# Nanobody edits against toxin RelG

The target is toxin RelG: MVWTIEFQEKPLKQLEKLGKTNATRIVSFLTDRIAMDGNPRRTGQALQGSELGNYWRYRVGDYRILCDIQDNKLVVLVIEIGHRKEVYR

The starting nanobody, numbered sequentially rather than by an antibody scheme: QVQLVESGGGLVQAGGSLRLSCAASGITFSRYRMGWYRQAPGKERELVAGIMILVDKPYYADSVKGRFTISRDNAKNTVYLQMNSLKPEDTAVYYCAATSLRRPDEPYWGQGTQVTVSS

This is the structural model for those sequences.
């Protein structure tokens, strides 16, 4: 089974602002390690309060990647990209 | 509204080179994965190469790795496929495709450009 990575508007804008190096690290992680693995829940962790474990968070360097894992569509939907230093506001 | 216009196809001898271009209009280029597909007579359309514009991340089919190179010019909303060391089995109609990062299940397709490699 082949999973597809989709992006909401906010994370696309965030990727555009990160610069090529950081954006490439994040996208390569999602495509090469998450989508191609065949099990998007093999790494990362479920968010607390996430019914059935659909909301999942991954770490890539100092970034946290929030996703909605849509099993029916075989889609990992990227909802938000956060930087560790910016999470505590 | 969305248009993909391929060019650069033609007849070439085995071992030769061609450079395909795909000019895109009506899309926000950075929001797309651009790809080249090909279809030979009697065969299914197959992926050749693609690039995620946002992050300059190319990928290639095993059959063309080391011979073909995908690149882009963001100012012109154009992707290129440099095809070197061409073989008769590369003969096909080559199609440009644009796949939205937000809605990847509905790609846009160009009309195609014929590449013929003679032995």

All structures and binding outcomes here are computer predictions, not measurements.

## R31K and L101F

What happens when the starting design, the first parent, takes R31K in CDR1 and L101F in CDR3?

The mutant ranks worse. In the parent, R31 forms salt bridges with target E9 and E16 and rests against L12, while L101 hydrogen-bonds backbone to backbone with target F7 and packs against F7 and L12. The mutant cannot be placed reliably, so its contacts are unknown and neither edit can be singled out.

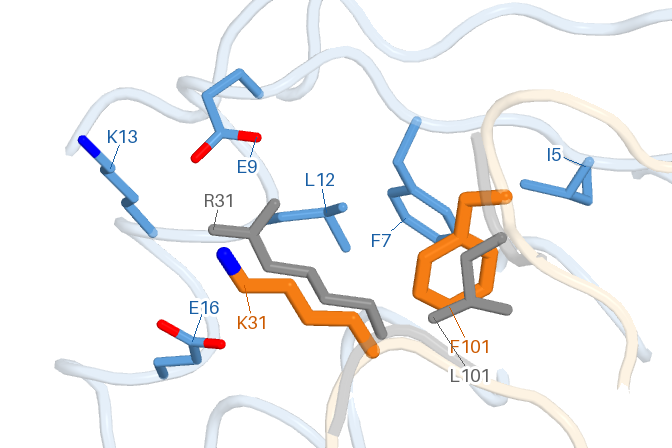
L101F and R31K overlaid on the parent's pose near target F7, E9, L12 and E16, with old side chains gray, new ones orange and target residues blue. The close-ups each come from a single predicted structure, whose polar contacts are dashed; the description keeps to bonds found in a majority of the models.

## L54G and L101V

How does the nanobody fare with L54G in CDR2 and L101V in CDR3?

The modelled interaction gets weaker. Glycine removes the side chain that lay against target L15 and E16, and valine shortens the one beside target F7 and L12. Lost nonpolar contact is a plausible cause, but no dependable pose confirms it.

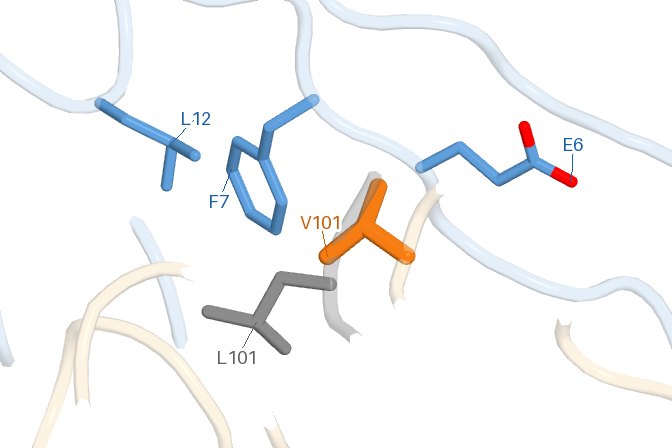
L101V overlaid on the parent's pose beside target E6, F7 and L12.

## K57R

Does K57R, in CDR2, make a difference?

Predicted binding is essentially unchanged, and the parent stays. K57 lies against target S28 and forms a salt bridge with D32. Arginine keeps the positive charge, though the mutant's pose is too uncertain to show whether the bridge survives.

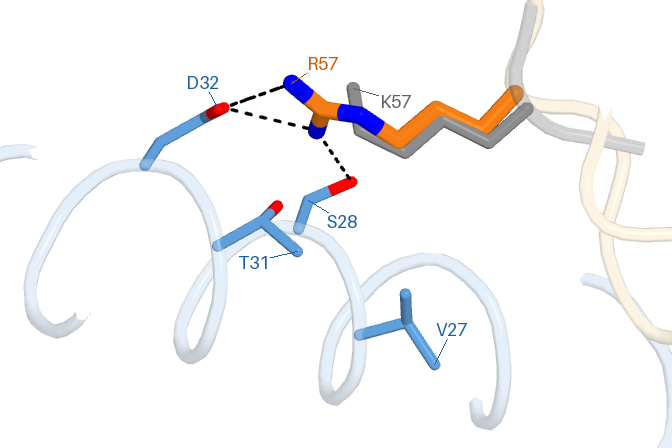
K57R with target V27, S28, T31 and D32.

## R31T and L101M

What follows from pairing R31T with L101M?

Predicted binding is reduced. Threonine lacks the charge and reach that link R31 to target E9 and E16, while methionine puts a more flexible chain beside target F7. With no trustworthy pose, either edit could be responsible.

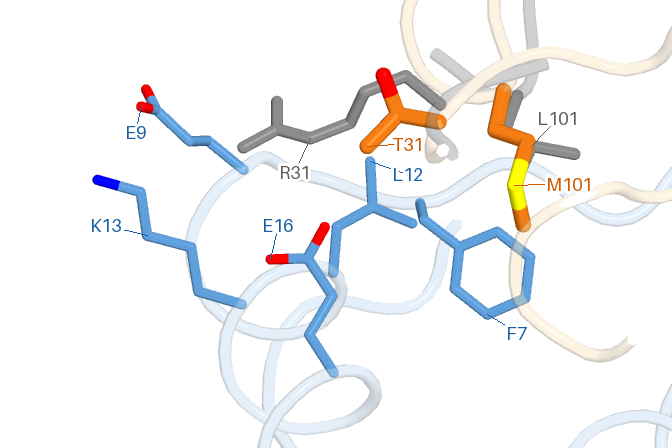
L101M and R31T near target F7, E9, L12 and E16.

## M52H

What does histidine do in place of M52 in CDR2?

It makes the design rank worse. M52 packs against target V27, a nonpolar neighbour that may suit a polar ring poorly. This remains an inference, since the mutant's placement is uncertain.

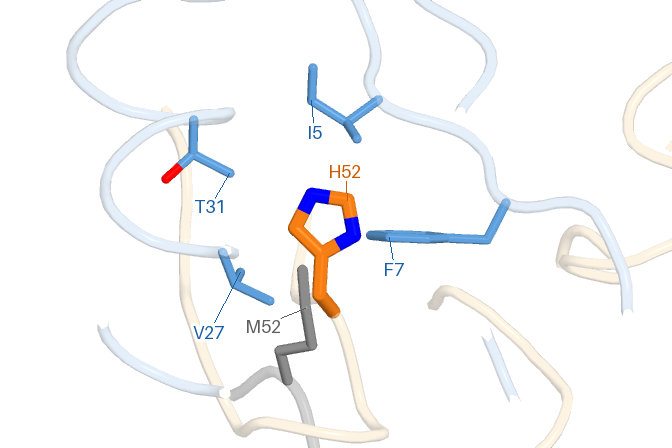
M52H with target I5, F7, V27 and T31.

## P104V

How does P104V, in CDR3, compare with the parent?

The mutant ranks far better and becomes the parent. P104 only packed against target E6, whereas V104 also reaches target T4 and hydrogen-bonds to E6 through its backbone. The binder's R102 gains a hydrogen bond to the backbone of target F7. Unlike proline, valine has a backbone NH to donate, and it favors extended conformations, which probably helps CDR3 lie along this target strand.

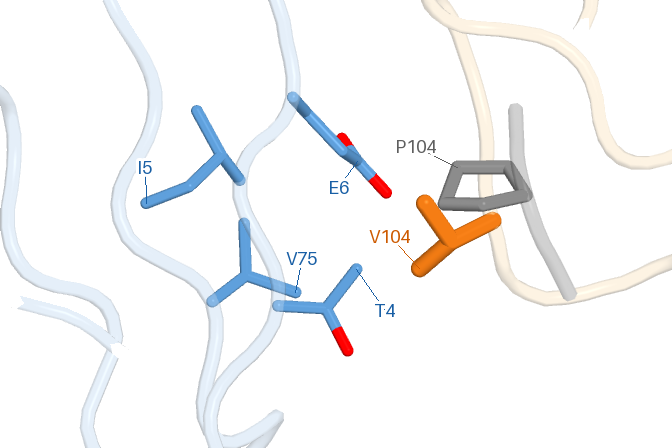
P104V with target T4, I5, E6 and V75.

## P107R

What is the effect of P107R, further along CDR3?

Predicted binding is improved, and the edit is carried forward. Neither proline nor arginine makes lasting contact with the target here, so contacts do not explain the gain.

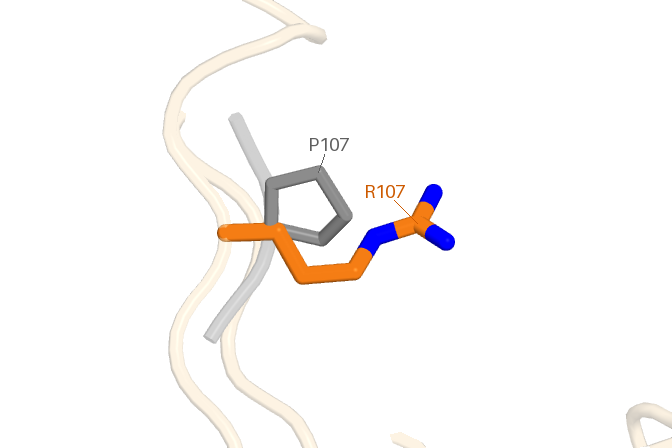
P107R, with no target residue close enough to be drawn.

## S30R

How does the design respond to S30R in CDR1?

It ranks about the same, so S30 stays. Serine and arginine both merely graze target E16. Having an opposite charge nearby does not guarantee a salt bridge.

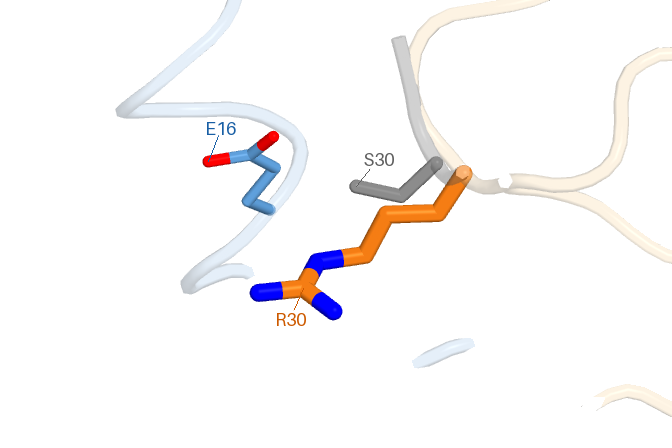
S30R with target E16.

## M52I and R103N

What comes of M52I in CDR2 together with R103N in CDR3?

The modelled interaction gets stronger, and both edits join the parent. I52 keeps a nonpolar contact with target V27, and N103 only brushes target E6, as arginine did. Elsewhere, the binder's V104 gains packing against target V75, while L101 loses it against target L12. The edits arrive together, so neither can take the credit alone.

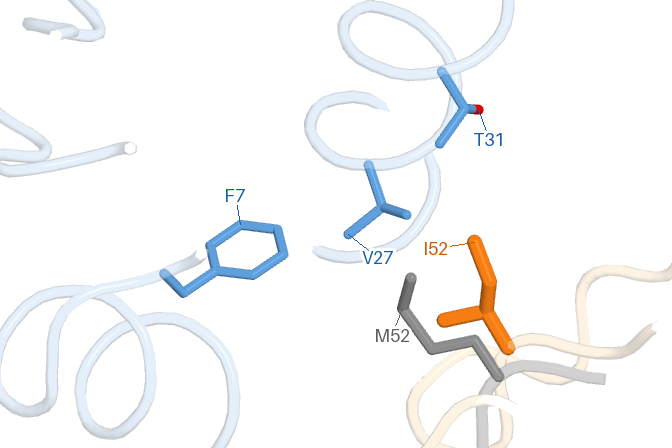
M52I with target F7, V27 and T31.

## R31L

How does leucine fare at binder position 31?

Predicted binding is sharply reduced. The salt bridges to target E9 and E16 vanish, and leucine hardly reaches target L12 or E16. The binder's L101 regains target L12, but R102 loses its hydrogen bond to target F7 and its packing against Q8 and E9. R31 therefore seems both to match the acidic helix face and to help seat CDR3.

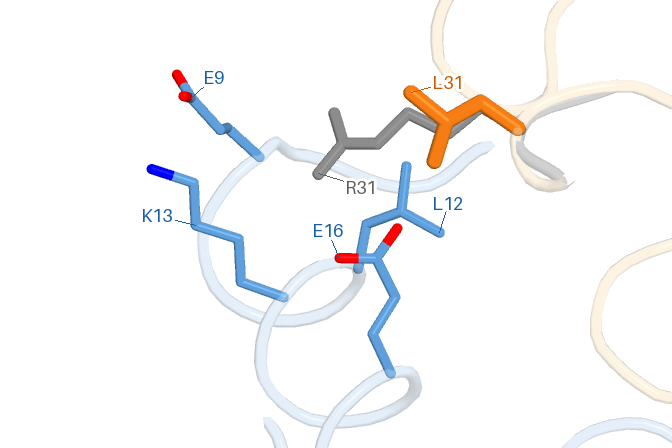
R31L with target E9, L12, K13 and E16.

## R31G

What does R31G do to the same parent?

This mutant ranks far worse. Glycine keeps no stable contact with the target, and the binder's R102 again loses its hydrogen bond to target F7 and its packing against Q8. Since leucine and glycine both cost heavily, the likely cause is the missing long, charged side chain.

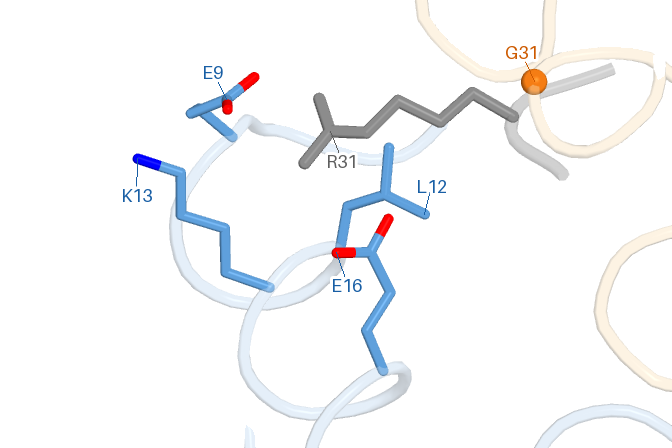
R31G with target E9, L12, K13 and E16.

## V104L

What happens with V104L in CDR3?

The modelled interaction gets much weaker. Leucine still packs against target T4 and E6, but loses target V75 and the backbone hydrogen bond to E6. The binder's R102 also gives up its hold on target F7 and Q8. Leucine has a backbone NH too, so that is not enough: valine's compact, beta-branched shape probably matters as well.

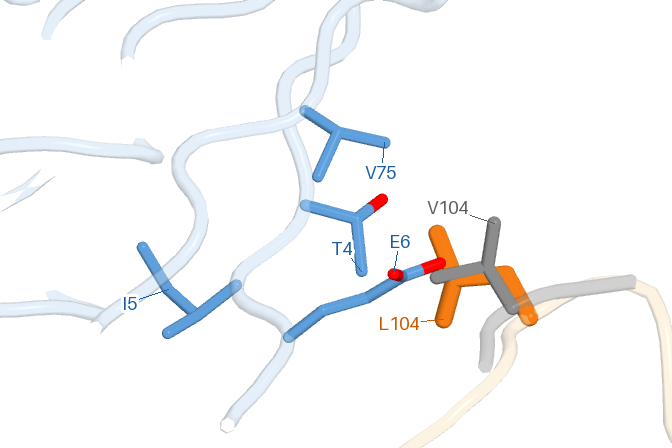
V104L with target T4, I5, E6 and V75.

## V55H

Where does V55H, in CDR2, leave the design?

It ranks far worse than the parent. V55 nestles against target A23, T24 and V27. Histidine keeps T24 and V27 but trades A23 for S28, to which it hydrogen-bonds, and the binder's S30 gains a hydrogen bond to target E16. Meanwhile, the binder's K57, R102 and V104 lose packing against target S28, Q8 and V75, respectively. The larger ring appears to shift the binder, at a cost the new bonds do not repay.

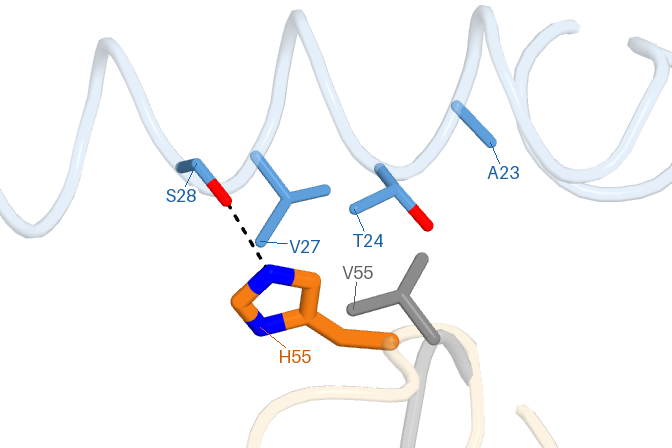
V55H with target A23, T24, V27 and S28.

## R33T and R102S

What results from combining R33T in CDR1 with R102S in CDR3?

Predicted binding is reduced. R33 hydrogen-bonds to the backbone of target I5, whereas threonine makes no lasting contact. R102 hydrogen-bonds to the backbone of target F7, packs against Q8, E9 and L12, and forms a salt bridge with E9; serine only skims this region. The binder's L101 regains target L12. Both new side chains seem too short, though their shares of the loss cannot be separated.

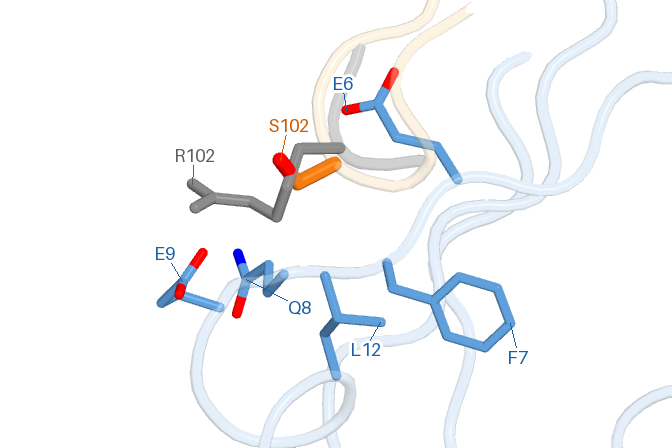
R102S with target E6, F7, Q8, E9 and L12.

## R31Y and P58T

How do R31Y in CDR1 and P58T in CDR2 perform together?

The pair ranks worse. Tyrosine packs against target L12 and E16 and hydrogen-bonds to E16, but cannot form salt bridges. Binder position 58 stays out of steady contact. L101 regains target L12, while I52 loses target V27 and R102 loses its hold on target F7 and Q8. Tyrosine may partly stand in for arginine, although the accompanying P58T clouds that reading.

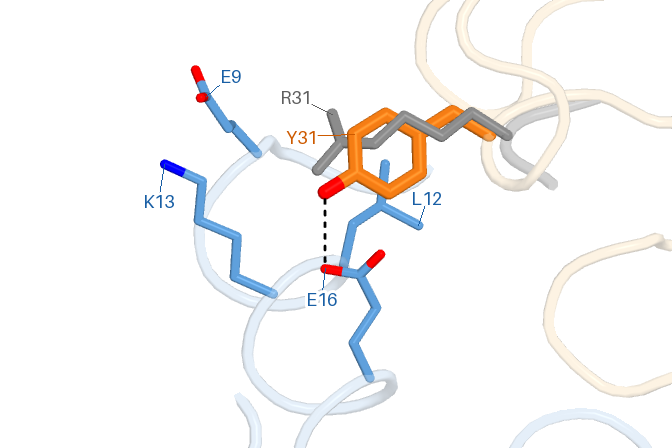
R31Y with target E9, L12, K13 and E16.

## L101Q

What is the outcome of L101Q in CDR3?

The modelled interaction gets much weaker. Glutamine keeps both the backbone hydrogen bond and the packing with target F7, so its own contacts do not explain the drop. However, the binder's R102 loses its hold on target F7 and Q8, and V104 loses target V75. A polar amide beside the aromatic F7 may unsettle the loop.

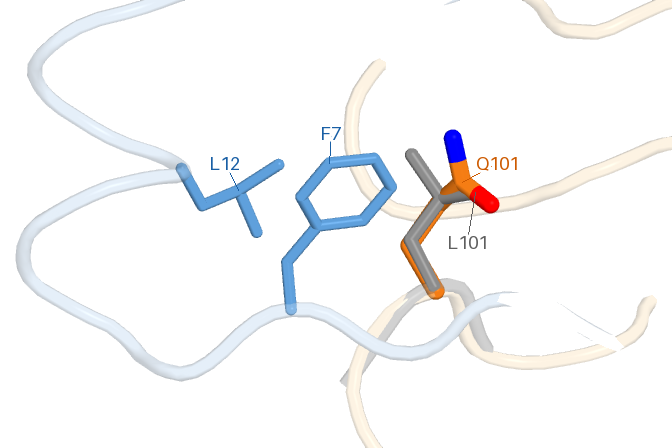
L101Q with target F7 and L12.

## The resulting design and what RelG favors

The best design carries M52I, R103N, P104V and P107R. It ranks far better than the start, and its interface is predicted with confidence.

Its sequence is: QVQLVESGGGLVQAGGSLRLSCAASGITFSRYRMGWYRQAPGKERELVAGIIILVDKPYYADSVKGRFTISRDNAKNTVYLQMNSLKPEDTAVYYCAATSLRNVDERYWGQGTQVTVSS

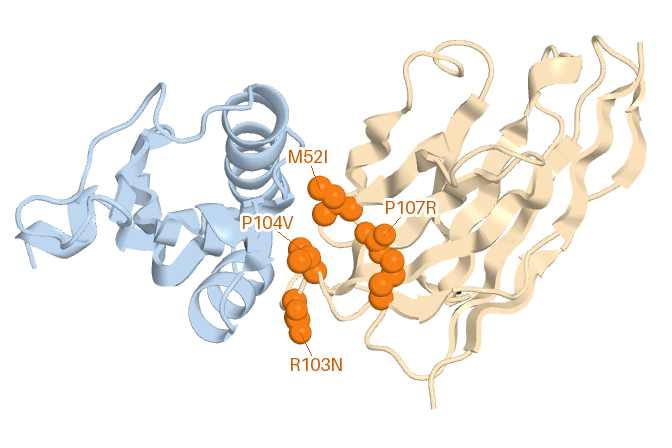
The whole final complex, with the target pale blue, the binder pale orange and the side chains that differ from the start as orange spheres.

The predictions favor a CDR3 that lies along the target strand from T4 to F7, with hydrogen bonds involving the backbone. Binder position 104 is best as valine, ahead of proline or leucine, and position 101 as leucine, especially over polar glutamine. Long, positive side chains suit the acidic residues: R31 for target E9 and E16, R102 for E9, and K57 for D32, where arginine ranks similarly. R33 reaches the backbone of target I5.

In CDR2, the predictions favor aliphatic side chains against the target's helices: I52 on V27, L54 on L15 and E16, and V55 on A23, T24 and V27. The edits that introduce I52 or remove R33, L54 or R102 come only in pairs, so those preferences are less certain. R107 helps without an evident contact. The predictions argue against histidine at binder position 52 or 55, against removing the charge at 31, and against new hydrogen bonds bought at the expense of existing packing.